User: The target is a thermostable hemolysin from Rhodospirillales, possibly just one domain, and the binder is a 91-residue minibinder.

Target: MGTDRSRTEELIRGRFRKSYGADLHTLMPRLFTMADGDGQLVCAFGLREAAKERLYMEQYLDQPVESVIAERACRSVDRSQVIEVGNLASMPGNARSLIVTLTRYLYNADFHWVVFTGVTALRAAFSRLGLQPMILAAAEPSRLEPADLAKWGDYFTAAPQVMAGDIRNGYRMLEATASSGPVSWR

Starting design: MWYLIIELKDIDDNNYALVYANSKYDKDQVSIYFFPKKDYVKVKYRRRLVKNGKVELGEKKEKTIPLVKDAEENAKKVFKEAEKILKEYEQ

How does it sit?

Reply: The binder's first strand pairs with the target's strand through backbone hydrogen bonds from Leu31 to Gly37. Binder Leu8 nestles among target Phe32, Met34, Phe45, Thr101 and Tyr105, while other binder strands cover the helices bearing Asn108 and Glu175. All structures and binding changes here are computed, not measured.

User: What about Asp12 to Phe, Tyr33 to Arg, Tyr40 to Gln and Leu57 to Tyr?

Reply: Asp12 pairs with target Arg5, Tyr33 rests on Tyr105 and Asn108, Tyr40 grazes Asp110, and Leu57 meets Glu175. This mutant ranks far worse than the start. It has no reliable pose, so the cause is unclear.

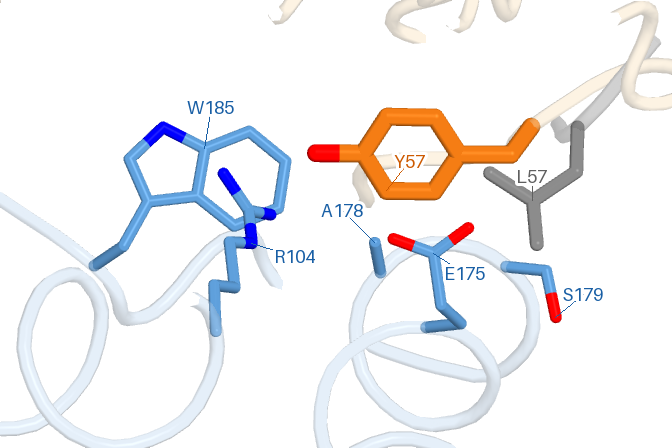
Leu57 to Tyr, overlaid on the earlier pose near target Arg104 and Glu175, with the old side chain gray, the new orange and target residues blue. Throughout, dashed lines are the polar contacts of just the one model drawn; the text counts only contacts that most of the models share.

User: Ile6 to Glu with Ile11 to Val?

Reply: Ile6 touches target Met34; Ile11 contacts Asp4, Arg5, Thr8, Leu31 and Thr33. The ranking hardly moves, so the start remains the running best. Glu6 bonds to target Thr101 and Arg186, perhaps offsetting the smaller Val11's loss of Thr8 and Thr33.

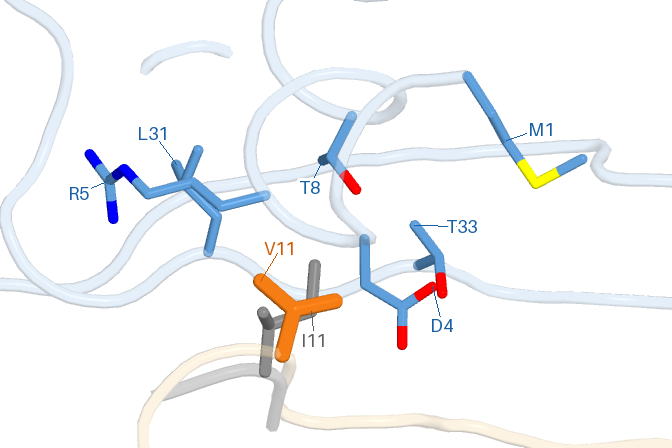
Ile11 to Val near target Asp4, Arg5 and Leu31.

User: Ser31 to Phe and Tyr33 to Phe?

Reply: Ser31 has no lasting contact, and Tyr33 lies against target Tyr105 and Asn108. The modelled interface improves greatly, making this the running best. Both new rings reach target Arg104, whose long, flat-ended side chain probably suits aromatic neighbors. The pose shifts, and binder Lys44 replaces Lys42 in bonding to target Asp110 and the Asn108 backbone. Neither mutation can take sole credit.

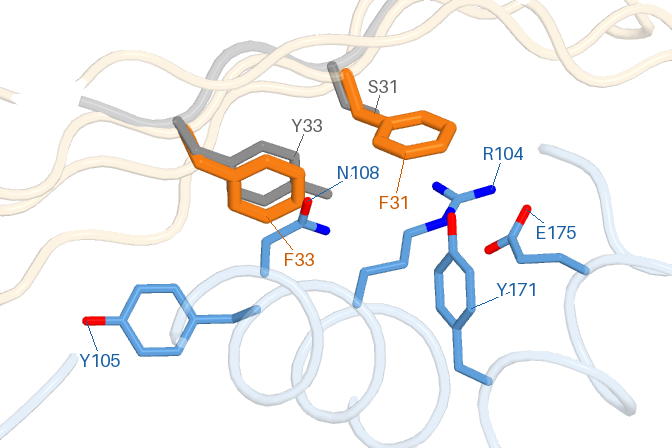
Ser31 to Phe and Tyr33 to Phe near target Arg104, Tyr105 and Asn108.

User: Trp2 to Phe and Ala71 to Pro?

Reply: Neither position steadily touches the target. Predicted binding is essentially unchanged, and the mutations are dropped. The replacements make no lasting contact either.

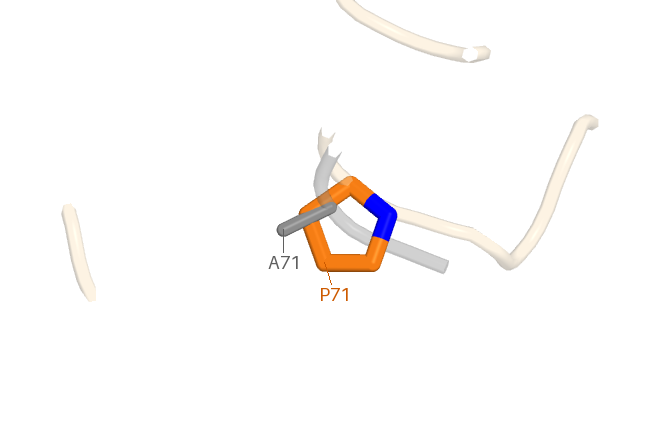
Ala71 to Pro, with no target residue close enough to draw.

User: Glu7 to Leu, Ile11 to Leu, Asp12 to Val and Asp26 to Pro?

Reply: Glu7 bonds through its backbone to target Ala35, Ile11 lies among Asp4, Arg5, Thr8 and Leu31, Asp12 bonds to Arg5 and Leu31, and Asp26 has no partner. The set is predicted to strengthen binding and becomes the running best. Leu11 trades target Arg5 for Thr33, and Val12 leans on Arg30; Leu7 keeps the backbone bond and Pro26 stays clear. Nonpolar packing may outweigh the lost salt bridge.

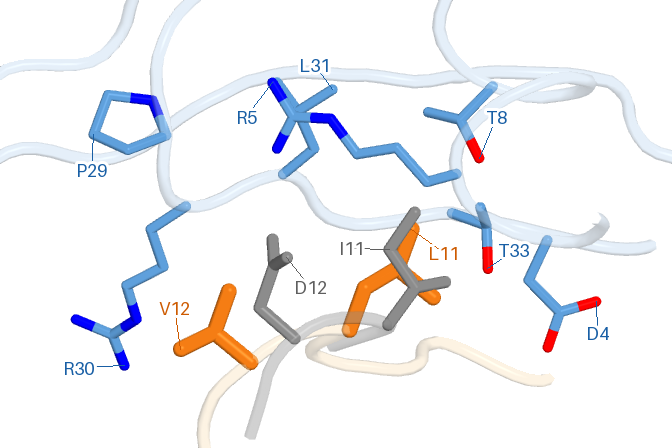
Ile11 to Leu and Asp12 to Val near target Arg30, Leu31 and Thr33.

User: Lys9 to Tyr and Lys60 to Phe?

Reply: Lys9 forms a salt bridge with target Asp4, and Lys60 hydrogen-bonds to Tyr107. The pair ranks worse than the running best. Phe60 spreads over target Tyr107, Asn108 and Tyr171, but that apparently fails to repay the two lost polar links.

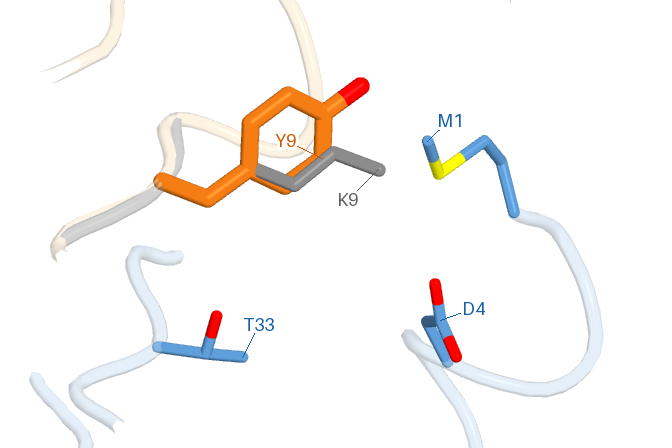
Lys9 to Tyr near target Asp4 and Thr33.

User: Asn15 to Ile and Phe31 to Leu?

Reply: Asn15 hydrogen-bonds to target Tyr105, while Phe31 touches Arg104 and Pro182. Here the modelled interface deteriorates. Ile15 contacts target Phe32 and Tyr105 without the hydrogen bond, and Leu31 keeps only Arg104. Either loss could be responsible.

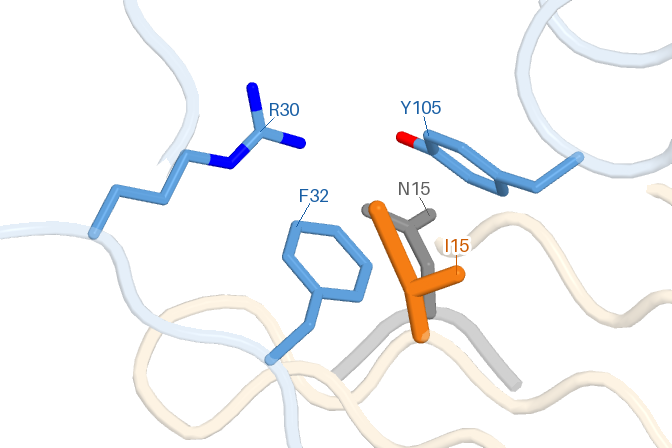
Asn15 to Ile near target Phe32 and Tyr105.

User: Asp13 to Glu and Lys44 to Arg?

Reply: They form salt bridges with target Arg30 and Asp110, respectively. The mutant ranks about level, and the running best stays. Both bridges survive, as the charges do. Glu13 also reaches target Lys52, but nearby Glu49 may repel it.

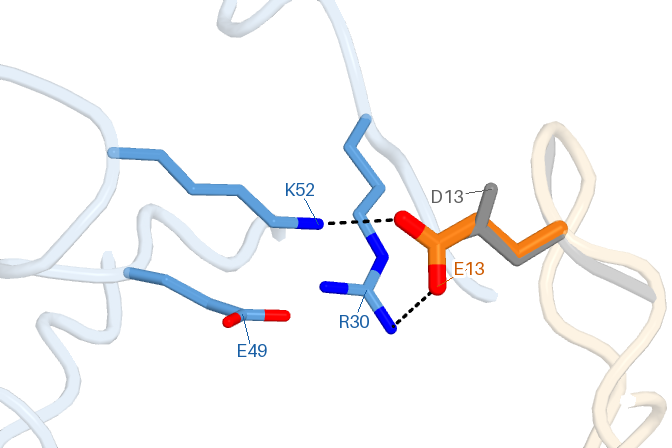
Asp13 to Glu near target Arg30, Glu49 and Lys52.

User: Ile5 to Met and Phe35 to Leu?

Reply: Ile5's backbone bonds to target Gly37; Phe35 covers Tyr105, Asn108 and Ala109. No real change in binding is predicted, so neither is kept. Met5 adds target Pro182, and Leu35 loses Asn108 but retains the others, suggesting a ring is optional there.

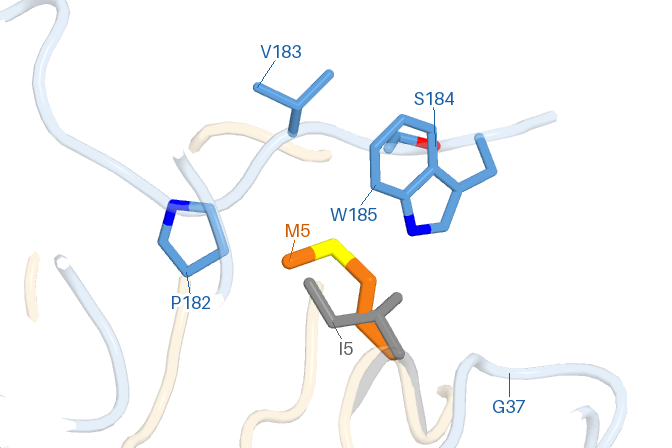
Ile5 to Met near target Gly37 and Pro182.

User: Tyr3 to Leu, Leu11 to Ser, Arg46 to Lys and Gly53 to Phe?

Reply: Tyr3 has no steady partner, Leu11 sits among target Asp4, Thr8, Leu31 and Thr33, Arg46 bonds to Tyr171, and Gly53 skims Ala178. Together they are predicted to diminish binding sharply. Ser11 and Lys46 scarcely reach the target, while Leu3 and Phe53 make no lasting contact. The pose shifts, and binder Arg48 loses its bonds to the target's Glu175 and Thr177 backbone. The shorter side chains plausibly loosen two separate patches.

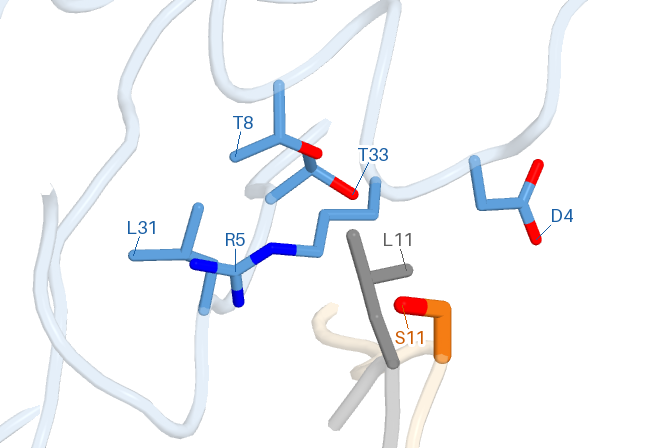
Leu11 to Ser near target Asp4, Arg5 and Leu31.

User: Leu7 to Val and Leu11 back to Ile?

Reply: Their backbones bond to target Ala35 and Leu31, and Leu11 also touches Asp4, Thr8 and Thr33. This ranks worse. The backbone bonds persist, but Ile11 swaps target Asp4 and Thr33 for Arg5, and binder Val12 and Asn15 lose their contacts. Branching near the backbone may subtly alter the fit at either position.

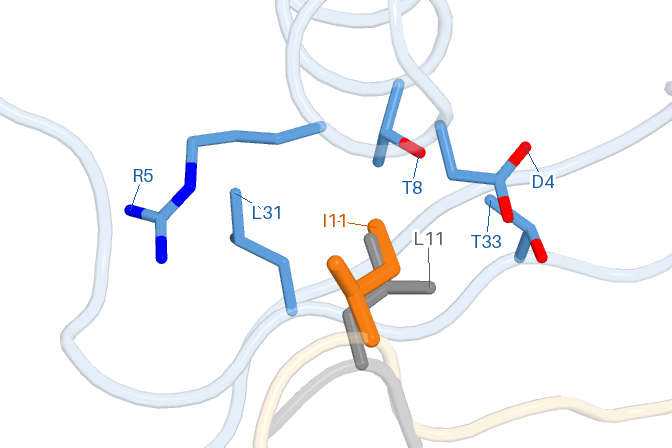
Leu11 to Ile near target Arg5, Thr8 and Leu31.

User: Tyr3 to Leu with Ile6 to Gln?

Reply: Tyr3 lacks a steady contact, whereas Ile6 rests on target Met34 and Pro182. The ranking falls steeply, and no trustworthy pose emerges. Lost packing might contribute, but Glu6 is tolerated in an earlier mutant, so polarity alone is an inadequate explanation.

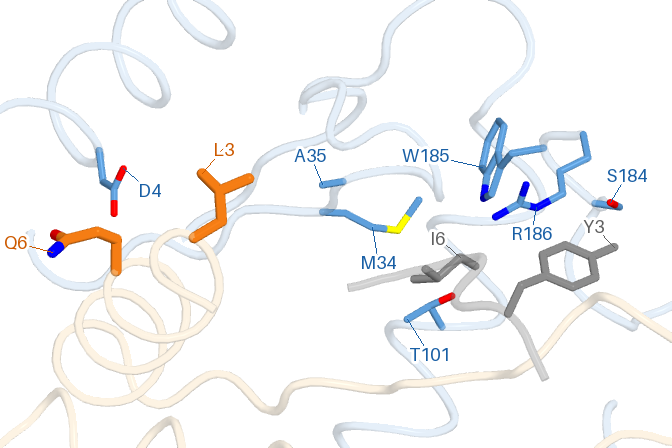
Ile6 to Gln and Tyr3 to Leu, overlaid on the earlier pose near target Met34 and Trp185.

User: Tyr3 to Lys and Asp13 to Asn?

Reply: Of these, only Asp13 engages the target, at Arg30. The modelled interface holds about steady, leaving the running best in place. Lys3 finds no partner and Asn13 merely brushes target Arg30, so that salt bridge seems dispensable.

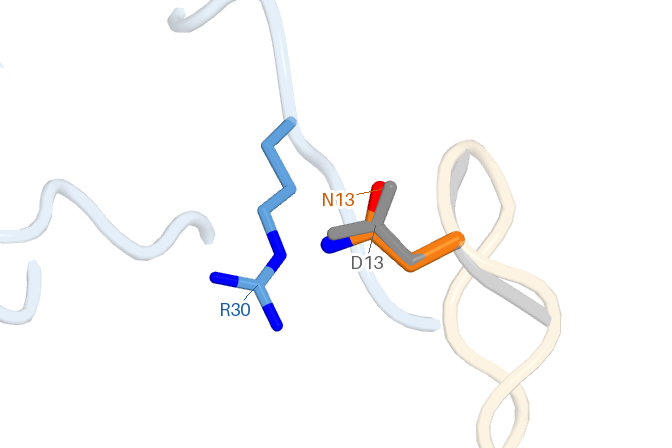
Asp13 to Asn beside target Arg30.

User: Leu4 to Thr, Ile6 to Val, Gly53 to Phe and Leu57 to Arg?

Reply: Leu4 and Gly53 graze target Gly37 and Ala178, Ile6 touches Met34 and Pro182, and Leu57 meets Glu175. The combination is predicted to weaken binding greatly. Its placement is too uncertain for contacts to explain why.

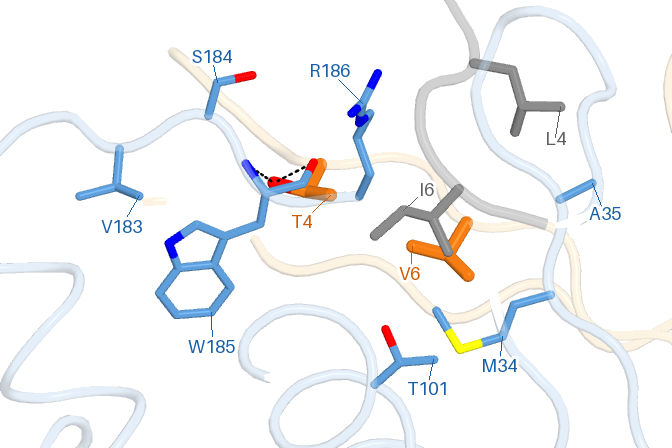
Ile6 to Val and Leu4 to Thr near target Met34 and Trp185.

User: Ile5 to Val and Leu57 to Ile?

Reply: Ile5 bonds to target Gly37, and Leu57 lies against Glu175. They rank much like the running best and are set aside. Both contacts remain, as expected of similar side chains. Binder Lys60 loses target Tyr107, apparently at little cost.

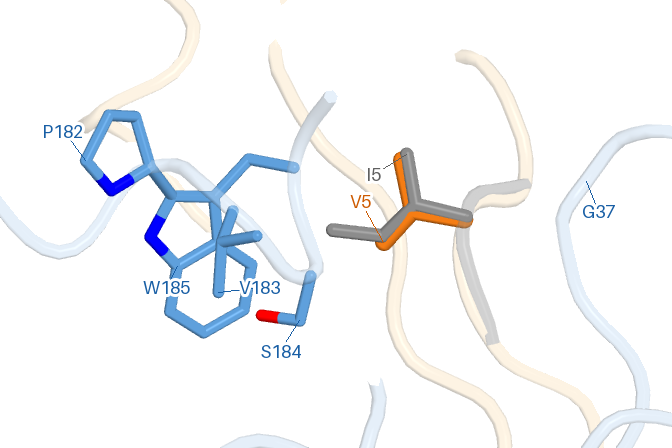
Ile5 to Val near target Gly37 and Pro182.

User: Leu8 to Val, Leu11 to His, Asp13 to Asn and Leu57 to Arg?

Reply: Leu8 occupies the hydrophobic patch around target Phe32, Leu11 lies between Thr8 and Leu31, Asp13 pairs with Arg30, and Leu57 touches Glu175. The modelled interface deteriorates badly. Val8 keeps only target Met34 and Phe45, His11 bonds to Thr33 but loses Thr8, Asn13 drops its bridge, and Arg57 forms none. Underfilling the patch is a likely contributor, especially since Asn13 is tolerated elsewhere.

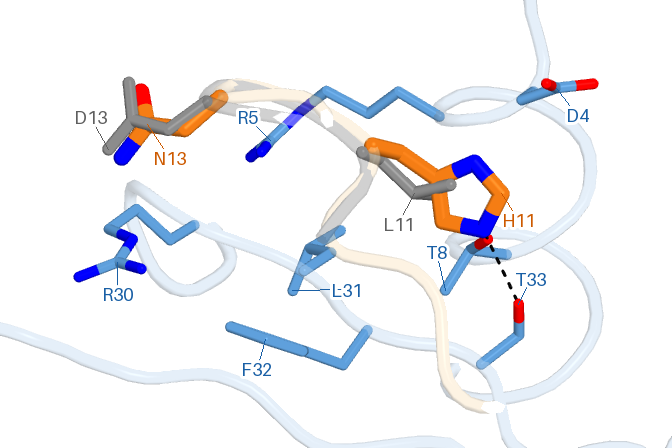
Leu11 to His and Asp13 to Asn near target Arg30, Phe32 and Thr33.

User: Leu8 to Arg and Val50 to Leu?

Reply: Leu8 fills that same patch, and Val50 touches target Ala178. This mutant ranks far worse, with no dependable pose. Burying a charge among the target's nonpolar side chains is probably costly, though Leu50 may contribute.

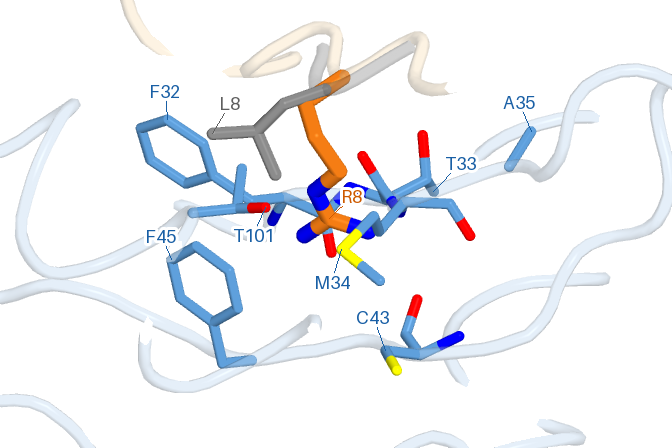
Leu8 to Arg, overlaid on the earlier pose near target Phe32, Met34 and Phe45.

User: Ile5 to Leu, Lys9 to Thr, Phe33 to Gln and Lys44 to Ala?

Reply: Ile5 bonds to target Gly37, the lysines pair with Asp4 and Asp110, and Phe33 covers Arg104, Tyr105 and Asn108. A large drop in binding is predicted. Leu5 keeps its bond, but both salt bridges vanish, and binder Asn15 and Phe35 leave target Tyr105. Gln33 hydrogen-bonds to target Tyr105 and Asn108 yet loses Arg104, apparently too little compensation.

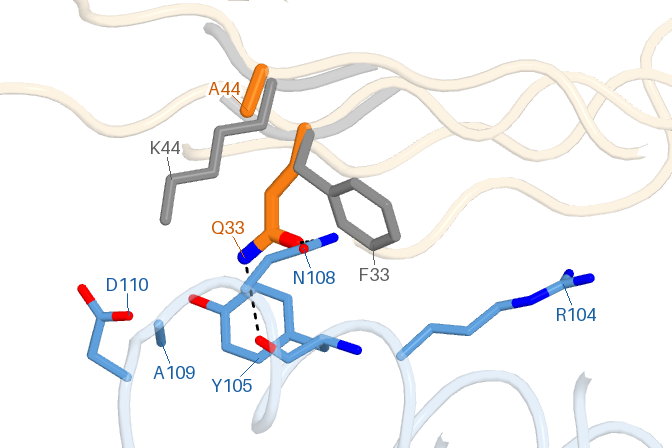
Phe33 to Gln and Lys44 to Ala near target Tyr105, Asn108 and Asp110.

User: Which design is best overall?

Reply: The one carrying Leu7, Leu11, Val12, Pro26, Phe31 and Phe33. It ranks far better than the start, with a confidently predicted interface.

Final design: MWYLIILLKDLVDNNYALVYANSKYPKDQVFIFFFPKKDYVKVKYRRRLVKNGKVELGEKKEKTIPLVKDAEENAKKVFKEAEKILKEYEQ

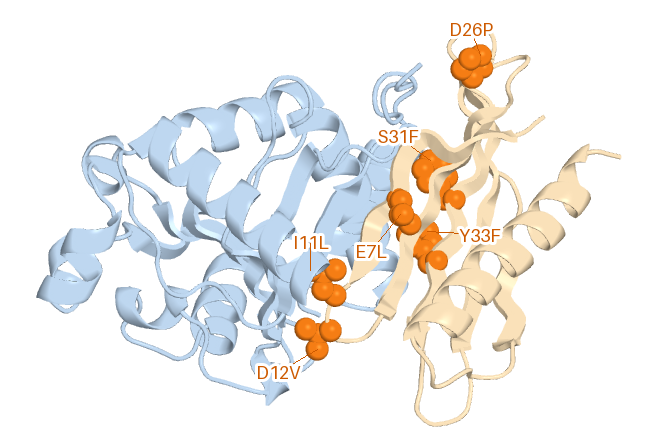
The final complex, with the target pale blue, the binder pale orange and side chains differing from the start as orange spheres.

User: What does this target want from a binder?

Reply: The predictions favor a strand paired along target Leu31 to Gly37, with binder Leu8 filling the hydrophobic patch and Leu11 packed beside it near target Thr8. They favor phenylalanines at binder positions 31 and 33 against target Arg104, with a hydrophobic residue at 35 over Tyr105.

Around this core, they favor positive charges at binder 9 and 44 facing target Asp4 and Asp110, Asn15 bonding to target Tyr105, and binder Arg46 and Arg48 reaching target Tyr171 and Glu175. Binder positions 5 and 13 appear flexible.

Since every mutant combines mutations, individual roles remain inferences. With that caution, the predictions argue against a smaller or charged residue at binder 8, a small polar one at 11, replacing the rings at 31 and 33, and removing both lysine salt bridges.